A nanobody against a lipocalin-like protein from Prevotellaceae

A proline, its ring flanked in sequence by a glutamate and a phenylalanine, marked a loop of the target, a lipocalin-like domain-containing protein from Prevotellaceae. The binder was a 126-residue nanobody, numbered sequentially along its chain. All structures and outcomes were computed rather than measured.

Target sequence: MKRYAWLIAIGCMLLTLAACDWESSDNGNLDGFWQMTDVDTLATGGHENVKEQALTWSFQGCILEVRQATHKGTPIYIFKFSHEGDVLKTFNPYLNNRDMEDPLVEDVKDIEPFGFSALSQQFKVLKLTGSRLILQSPTLRLTFRKY

Starting nanobody: QVQLQESGGGLVMTGGSLRLSCAVSGRTSLVYQVAWFRQAPGKEREFVSGMRLFSGSTYSADSVKDRFTISRDKTKNTVYLQMNSLKPEDTAVYYCAAATIPGLDLALSPSNASYWGQGTQVTVSS

Modelled complex:
Amino acid sequence: MKRYAWLIAIGCMLLTLAACDWESSDNGNLDGFWQMTDVDTLATGGHENVKEQALTWSFQGCILEVRQATHKGTPIYIFKFSHEGDVLKTFNPYLNNRDMEDPLVEDVKDIEPFGFSALSQQFKVLKLTGSRLILQSPTLRLTFRKY
Amino acid sequence: QVQLQESGGGLVMTGGSLRLSCAVSGRTSLVYQVAWFRQAPGKEREFVSGMRLFSGSTYSADSVKDRFTISRDKTKNTVYLQMNSLKPEDTAVYYCAAATIPGLDLALSPSNASYWGQGTQVTVSS
């Protein structure tokens, strides 16, 4: 009874969080808050430490929340995502702003500061542990620590 | 959504000085670099001097590195270009540019800029 009640509660919560067609609520090590620490530019070998910007990616259910954690008034963006094997896909970003009725993001420049180069983006998962996440887009390698 | 506003341009004699200002507004905490570019008539826009805002490191083109200094005032969200020992060859429209994509380098290409100001004219006369 306790196990089935727990599974039912998780299933219901995920259905209310997402307009997606999946049943799984557990993303394993991916779930939780990740702070971006480093960005490497693949074409040039360039490197930037981004810890001071306090950029966080947070995964729960089928939603990715992206924000700047220590700065008031900065935007919060919500993405849908899927994670299958070593591929992470992100898509359909919107601005989390109820006064504007949560508008869809139409300009990639709005989300570029958080490590995106497209409104729909595929990342290769190079590393995923309980404490480390490394994602690679066509142009960037993003390094995170668990927050 | 970053806005850039240049000011401080004008007419100056050879050997004179000017200080350009670039006021940065909007989502300023997501700006990684600010740089100055210039475009003389009939020429392509070229990099002048840039600053990585979080490390404070600076870089200037060889043609100006001994005469121009980039700096900033964090409290005013303003980046400055101090231009000394001005030459007629420095005559151009000067543009402020901002990069909001981490890892890109404005010195490598103007196409790495996410936002541009409207420009301010600098004219150096004999």
């Amino acid at each position: 009874m306790k196990r089935y009640a727990w599974l039912i509660a998780i299933g219901c919560m995920l259905l209310t969080l997402a307009a997606c067609d999946w049943e799984s609520s557990d993303n394993g090590n991916l779930d939780g808050f990740w702070q971006m620490t480093d960005v490497d530019t693949l074409a040039t070998g360039g490197h930037e430490n981004v810890k001071e910007q306090a950029l966080t990616w947070s995964f729960q259910g089928c939603i990715l929340e992206v924000r700047q954690a220590t700065h008031k008034g900065t935007p919060i963006y919500i993405f849908k995502f899927s994670h299958e094997g070593d591929v992470l896909k992100t898509f359909n970003p919107y601005l989390n702003n109820r006064d504007m009725e949560d508008p869809l993001v139409e300009d990639v420049k709005d989300i570029e500061p958080f490590g995106f180069s497209a409104l729909s983006q595929q990342f290769k998962v190079l590393k995923l542990t309980g404490s480390r996440l490394i994602l690679q887009s066509p142009t960037l390698r993003l390094t995170f620590r668990k927050y | 959504q970053v806005q850039l506003q240049e000011s401080g341009g004008g007419l100056v004699m050879t050997g004179g000085s000017l200080r350009l200002s670039c006021a940065v507004s909007g989502r300023t905490s997501l700006v990684y670099q600010v740089a100055w570019f210039r475009q003389a008539p009939g020429k392509e826009r070229e990099f002048v001097s840039g600053m990585r805002l979080f490390s404070g490191s600076t870089y200037s083109a060889d043609s100006v590195k001994d005469r121009f200094t980039i700096s900033r005032d964090k409290t005013k969200n303003t980046v400055y270009l101090q231009m000394n020992s001005l030459k007629p060859e420095d005559t151009a429209v000067y543009y402020c540019a901002a990069a909001t994509i981490p890892g890109l380098d404005l010195a490598l290409s103007p196409s790495n800029a996410s936002y541009w100001g409207q420009g301010t004219q600098v004219t150096v006369s004999s």

1. The first variant combined Arg52→Lys in CDR2 with Asn112→Tyr in CDR3. The starting design had no reliable placement on the target, so neither old residue had known contacts. The predicted effect was positive, and both substitutions were kept. Lys52 formed a salt bridge with target Glu48, while Tyr112 only grazed target Thr44. The charge pair may have helped, but arginine is also cationic, and neither substitution was tested alone.

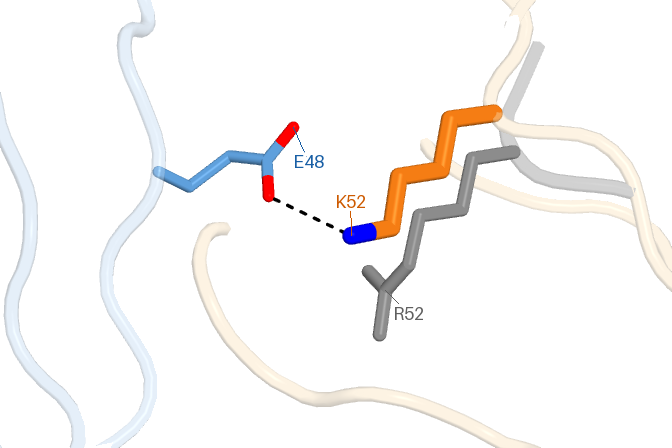
Arg52→Lys beside target Glu48, with the old side chain gray, the new one orange and target residues blue. The close-ups each come from a single predicted structure, whose polar contacts are dashed; the discussion ignores those that don't recur across predictions.

2. Gln33→Ser shortened a CDR1 residue with no steady target contact. The variant scored level with the best design so far and was set aside. Ser33 likewise stayed clear of the target. Elsewhere, binder Tyr32 and Gly103 gained hydrogen bonds and binder Phe54 lost touch with target Glu52, with no net benefit.

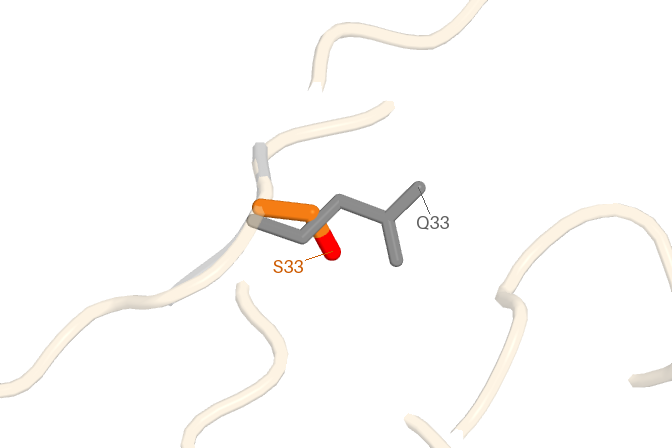
Gln33→Ser, with no target residue close enough to draw.

3. Ser111→Asp placed a charge at a CDR3 position that made no lasting contact. The predicted effect was neutral, and serine stayed. Asp111 found no partner either, which probably explained the tolerance.

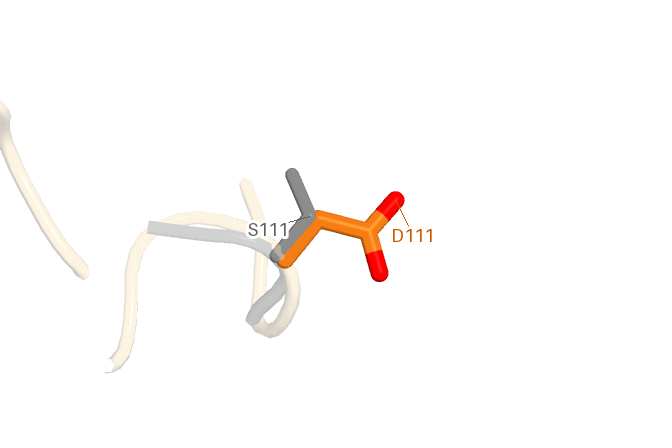
Ser111→Asp, with no target residue near enough to show.

4. Phe54→Tyr added a hydroxyl to a CDR2 ring that lay against target Glu52 and Gln53. This variant scored far above its parent and became the best design so far. Tyr54 preserved that packing and hydrogen-bonded to target Gln68 and His71, so the hydroxyl probably tied the ring to a polar patch that phenylalanine could not use. Binder Tyr32 also engaged target Pro113, and the Gly103 backbone bonded to target Glu48, but those contacts had appeared without benefit in variant 2.

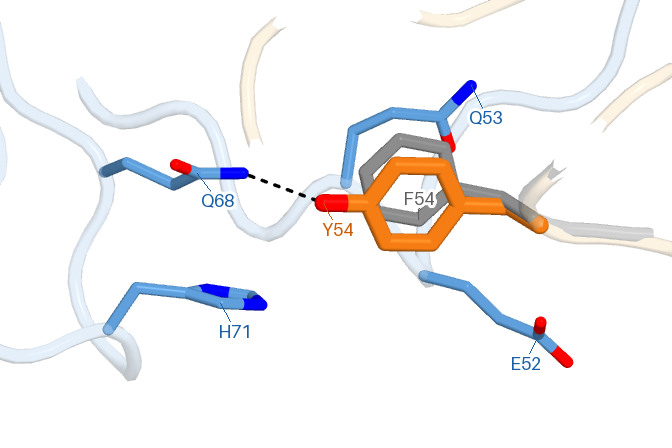
Phe54→Tyr among target Glu52, Gln53, Gln68 and His71.

5. Tyr54→Thr exchanged that ring, with its packing and its bonds to target Gln68 and His71, for a short hydroxyl side chain. The predicted effect was strongly negative, and tyrosine remained. Thr54 turned to target Glu48, while binder Leu30, Leu104 and Leu108 each lost packing. The hydroxyl apparently needed the ring's reach and bulk.

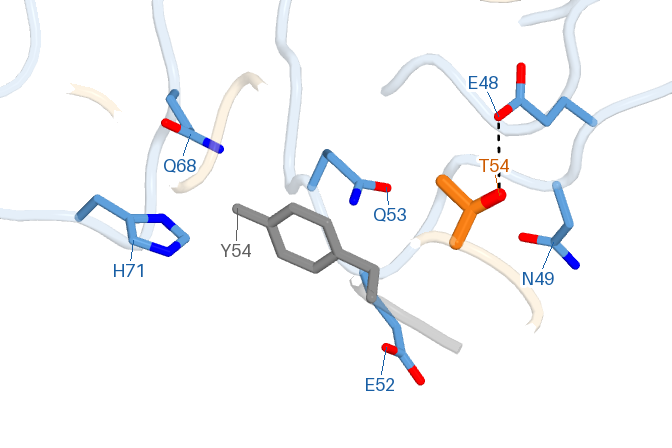
Tyr54→Thr with target Glu48, Asn49, Glu52, Gln53, Gln68 and His71.

6. Ile101→Val and Pro102→Leu altered CDR3 neighbors, the first resting on target Glu112 and the second on target Val39 and Pro113. The pair scored about the same as the best design so far and was not retained. Both positions kept their partners, and Leu102 also reached target Met36 and Leu55. That extra nonpolar contact may have offset losses elsewhere: binder Tyr54 from target His71, Gly103 from Glu48, and Leu104 from Thr41.

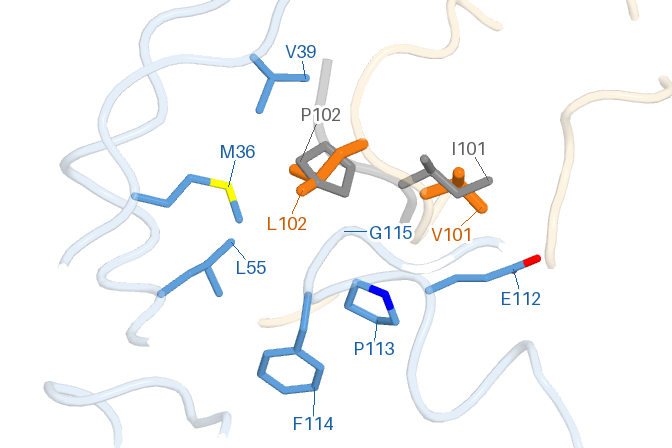
Ile101→Val and Pro102→Leu with target Met36, Val39, Leu55 and Glu112 through Gly115.

7. Thr100→Asp changed a CDR3 residue that only brushed target Glu112 and Pro113. The variant scored far below the best design so far and was dropped. No dependable complex was predicted. A carboxylate near Glu112 may have been repelled, or may have disturbed the binder's loop.

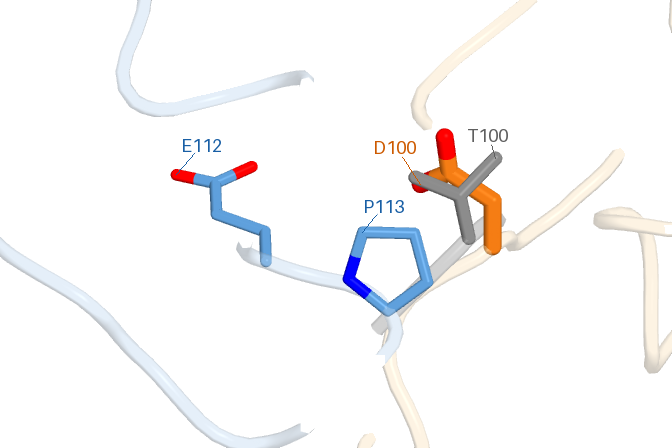
Thr100→Asp near target Glu112 and Pro113.

8. Leu30→Tyr in CDR1 came with Leu104→Pro in CDR3. Leu30 had nestled among target Gln68, Pro75, Pro113 and Phe114, and Leu104 had leaned on target Thr41. The predicted effect was sharply negative, and both leucines stayed. The binder lost any clear placement. Crowding by tyrosine or backbone restriction by proline could each have been responsible.

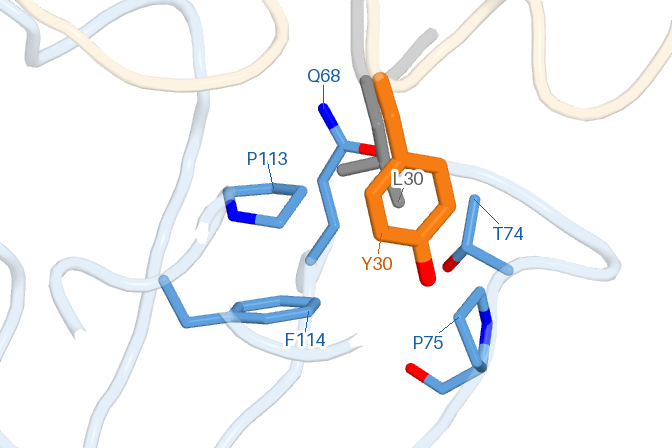
Leu30→Tyr, laid onto the earlier design's pose, with target Gln68, Thr74, Pro75, Pro113 and Phe114.

9. Tyr54→Ser was paired with Gly103→Thr. The tyrosine had spanned target Glu52, Gln53, Gln68 and His71, and the glycine's backbone had bonded to target Thr41 and Glu48. Scoring far below the best design so far, the variant was discarded. The binder sat differently, with Ser54 bonded to Glu48 and Thr103 against target Pro113 and Gly115, bonding to the backbone of Glu112 and Pro113. Given variant 5, losing the ring might have been enough, leaving threonine's share uncertain.

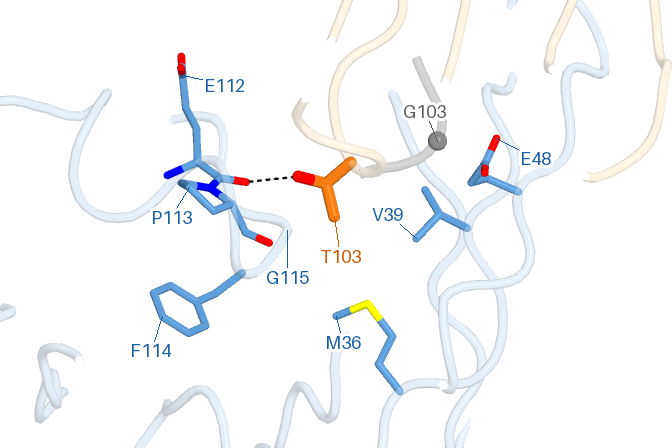
Gly103→Thr with target Met36, Val39, Glu48 and Glu112 through Gly115.

10. Tyr32→Trp enlarged a CDR1 ring that touched target Gln53, Leu55 and Pro113 and bonded to the Pro113 backbone. The predicted effect was negligible, so tyrosine stayed. Trp32 lay against target Glu48 and Gln53, while binder Thr100 settled on Pro113 and binder Leu30 and Tyr54 shed some contacts. A large aromatic surface seemed to matter more than the particular hydrogen bond.

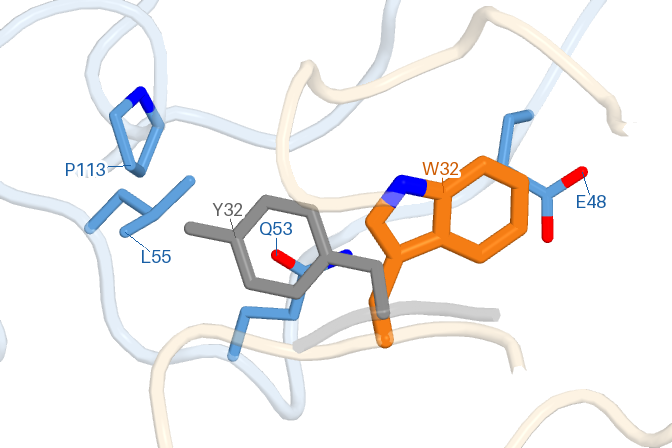
Tyr32→Trp with target Glu48, Gln53, Leu55 and Pro113.

11. Lys52→Thr removed a CDR2 charge that, in the best design so far, only skimmed target Glu48. The predicted effect was heavily negative, and lysine was retained. No trustworthy arrangement emerged. So light a contact hardly explained the loss, though lysine's length and its attraction to an acidic surface may have counted.

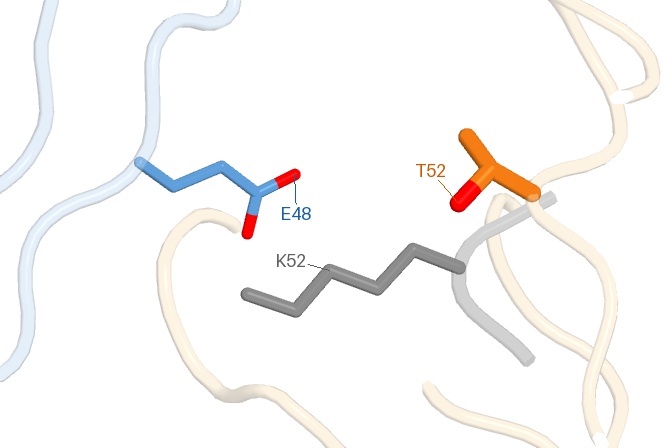
Lys52→Thr near target Glu48.

12. Ile101→Asn made polar the CDR3 side chain resting on target Glu112. It scored far below the best design so far and was rejected. Asn101 still touched Glu112, and the contacts lost elsewhere matched those lost harmlessly in variant 6, so contacts alone did not explain the drop. Since valine had been tolerated there, a branched, nonpolar side chain may have supported the loop's shape.

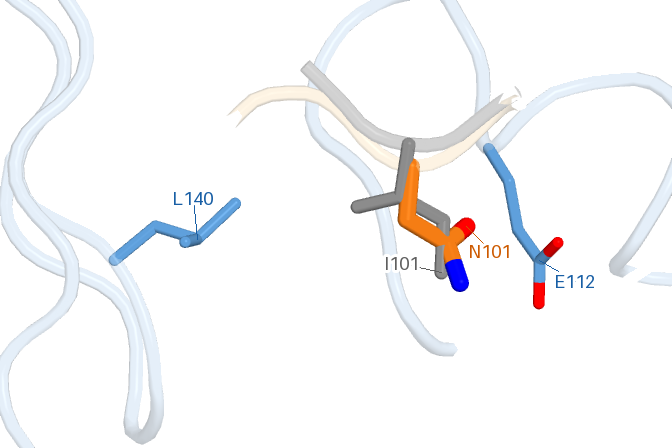
Ile101→Asn with target Glu112 and Leu140.

13. Tyr32→Asn and Gly103→Leu changed the ring lying on target Gln53, Leu55 and Pro113 and the glycine bonded to target Thr41 and Glu48. A large negative effect was predicted, and neither was kept. The complex could not be modelled with confidence. Lost aromatic packing or new bulk at a close backbone approach could have been the cause.

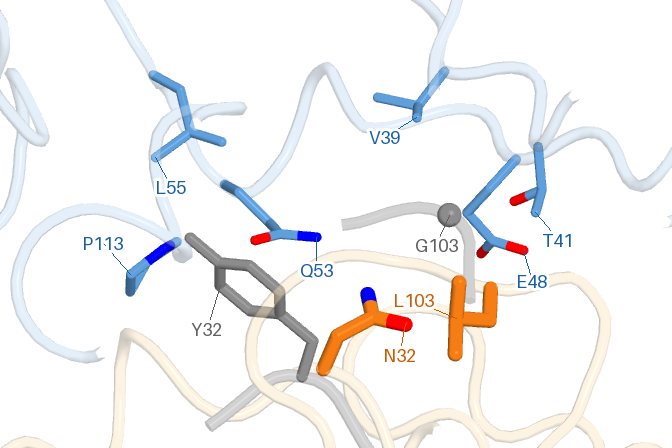
Tyr32→Asn and Gly103→Leu with target Val39, Thr41, Glu48, Gln53, Leu55 and Pro113.

14. Tyr32→Asp replaced the same ring, and its contacts with target Gln53, Leu55 and Pro113, with a small acid. The variant fell far below the best design so far and went no further. Its placement was unresolved. Aspartate probably covered the nonpolar patch poorly and brought a like charge near target Glu48.

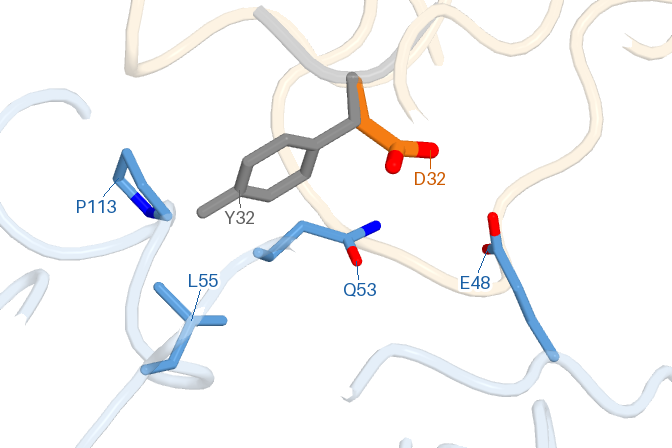
Tyr32→Asp, laid onto the earlier design's pose, with target Glu48, Gln53, Leu55 and Pro113.

15. Tyr32→Val and Tyr54→His exchanged both tyrosines flanking target Gln53, one reaching to target Pro113 and the other to Gln68 and His71. The predicted effect was strongly negative, and both tyrosines stayed. No convincing complex formed in the prediction. Both replacements were shorter and may have left gaps, but their effects could not be separated.

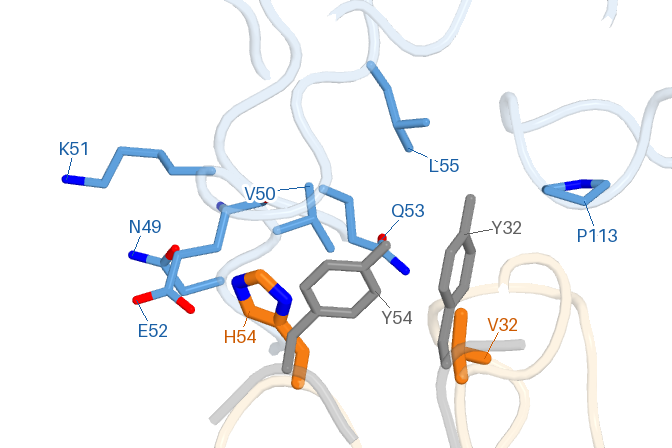
Tyr32→Val and Tyr54→His with target Asn49 through Gln53, Leu55 and Pro113.

16. Leu30→Ala trimmed the CDR1 side chain lodged among target Gln68, Pro75, Pro113 and Phe114. The variant scored on a par with the best design so far and was not adopted. Ala30 touched only Pro113, binder Arg27 switched from target Tyr77 to the Asp110 backbone, and Tyr54 let go of target His71. Leucine's broad packing apparently contributed little overall.

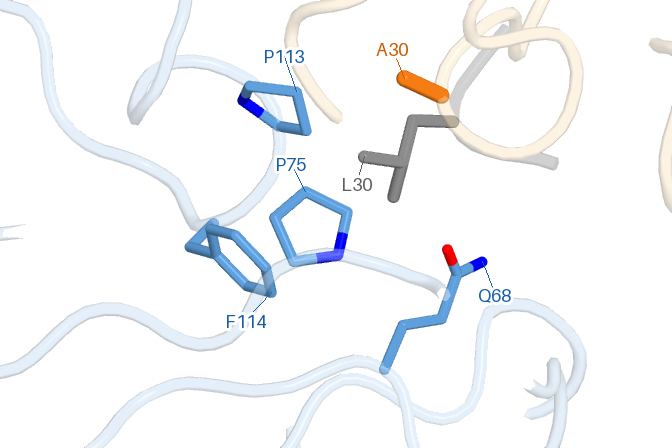
Leu30→Ala with target Gln68, Pro75, Pro113 and Phe114.

17. Tyr54→Gly accompanied Pro102→Leu. The tyrosine had linked target Glu52 and Gln53 to Gln68 and His71, and the proline had touched target Val39 and Pro113. The pair scored far below the best design so far and was dropped. Gly54 scarcely met target Asn49 and Glu52, whereas Leu102 added target Met36 and Phe114, and binder Lys74 gained a salt bridge to Glu52. Because Leu102 had been tolerated in variant 6, the missing tyrosine was the likelier cause.

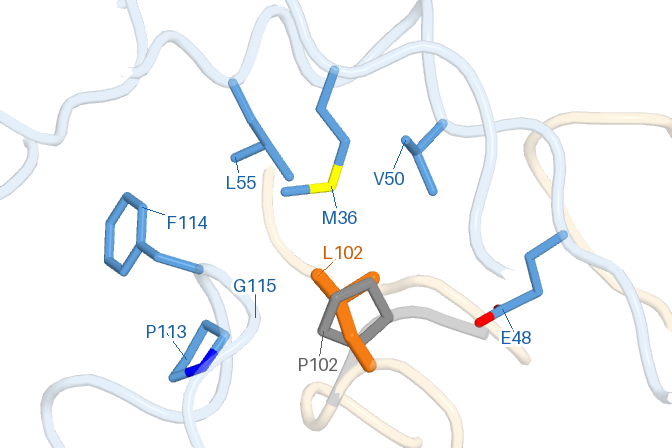
Pro102→Leu with target Met36, Glu48, Val50, Leu55, Pro113, Phe114 and Gly115.

18. Arg27→Lys changed a CDR1 residue that lay on target Pro75 and bonded to target Tyr77. The predicted effect was neutral, and arginine stayed. Lys27 still covered Pro75 and bonded instead to the backbone of target Gly73, suggesting that either long, basic side chain could serve.

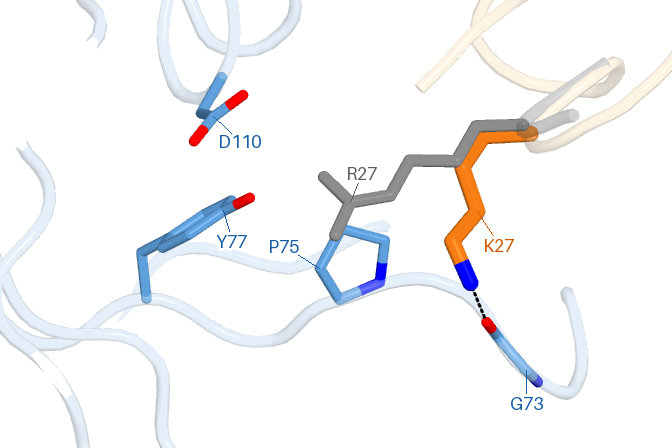
Arg27→Lys with target Gly73, Pro75, Tyr77 and Asp110.

The best design overall was variant 4, carrying Arg52→Lys, Asn112→Tyr and Phe54→Tyr. It scored far above the start, and its interface was predicted with confidence.

Final nanobody: QVQLQESGGGLVMTGGSLRLSCAVSGRTSLVYQVAWFRQAPGKEREFVSGMKLYSGSTYSADSVKDRFTISRDKTKNTVYLQMNSLKPEDTAVYYCAAATIPGLDLALSPSYASYWGQGTQVTVSS

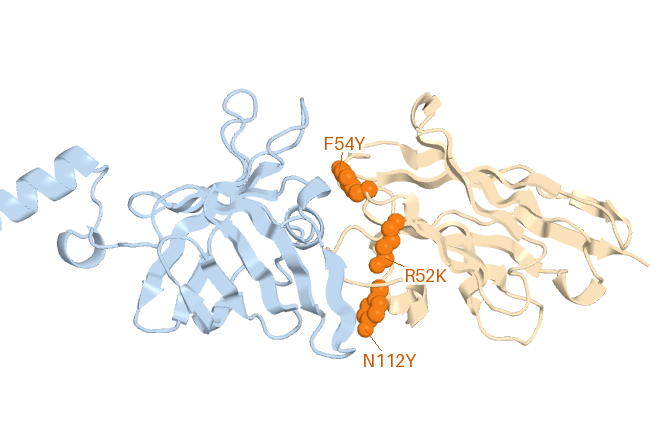
The final complex, with the target pale blue, the binder pale orange and side chains that differ from the start as orange spheres.

Against this target, the predictions favored an interface carried by aromatic rings. Binder position 54 did best as tyrosine, lying on target Glu52 and Gln53 with its hydroxyl reaching Gln68; the bond to His71 was dispensable. Position 32, beside target Gln53, Leu55 and Pro113, accepted tyrosine or tryptophan. The predictions also favored lysine at 52 near target Glu48, and isoleucine or valine at 101 against target Glu112. Glycine at 103 offered its backbone to target Thr41 and Glu48, although it was never varied alone. Positions 27, 30, 33, 102 and 111 each tolerated some change. The choices to avoid, by these predictions, were small side chains at 32 or 54, threonine at 52, asparagine at 101, and aspartate at 32 or 100, near the target's glutamates.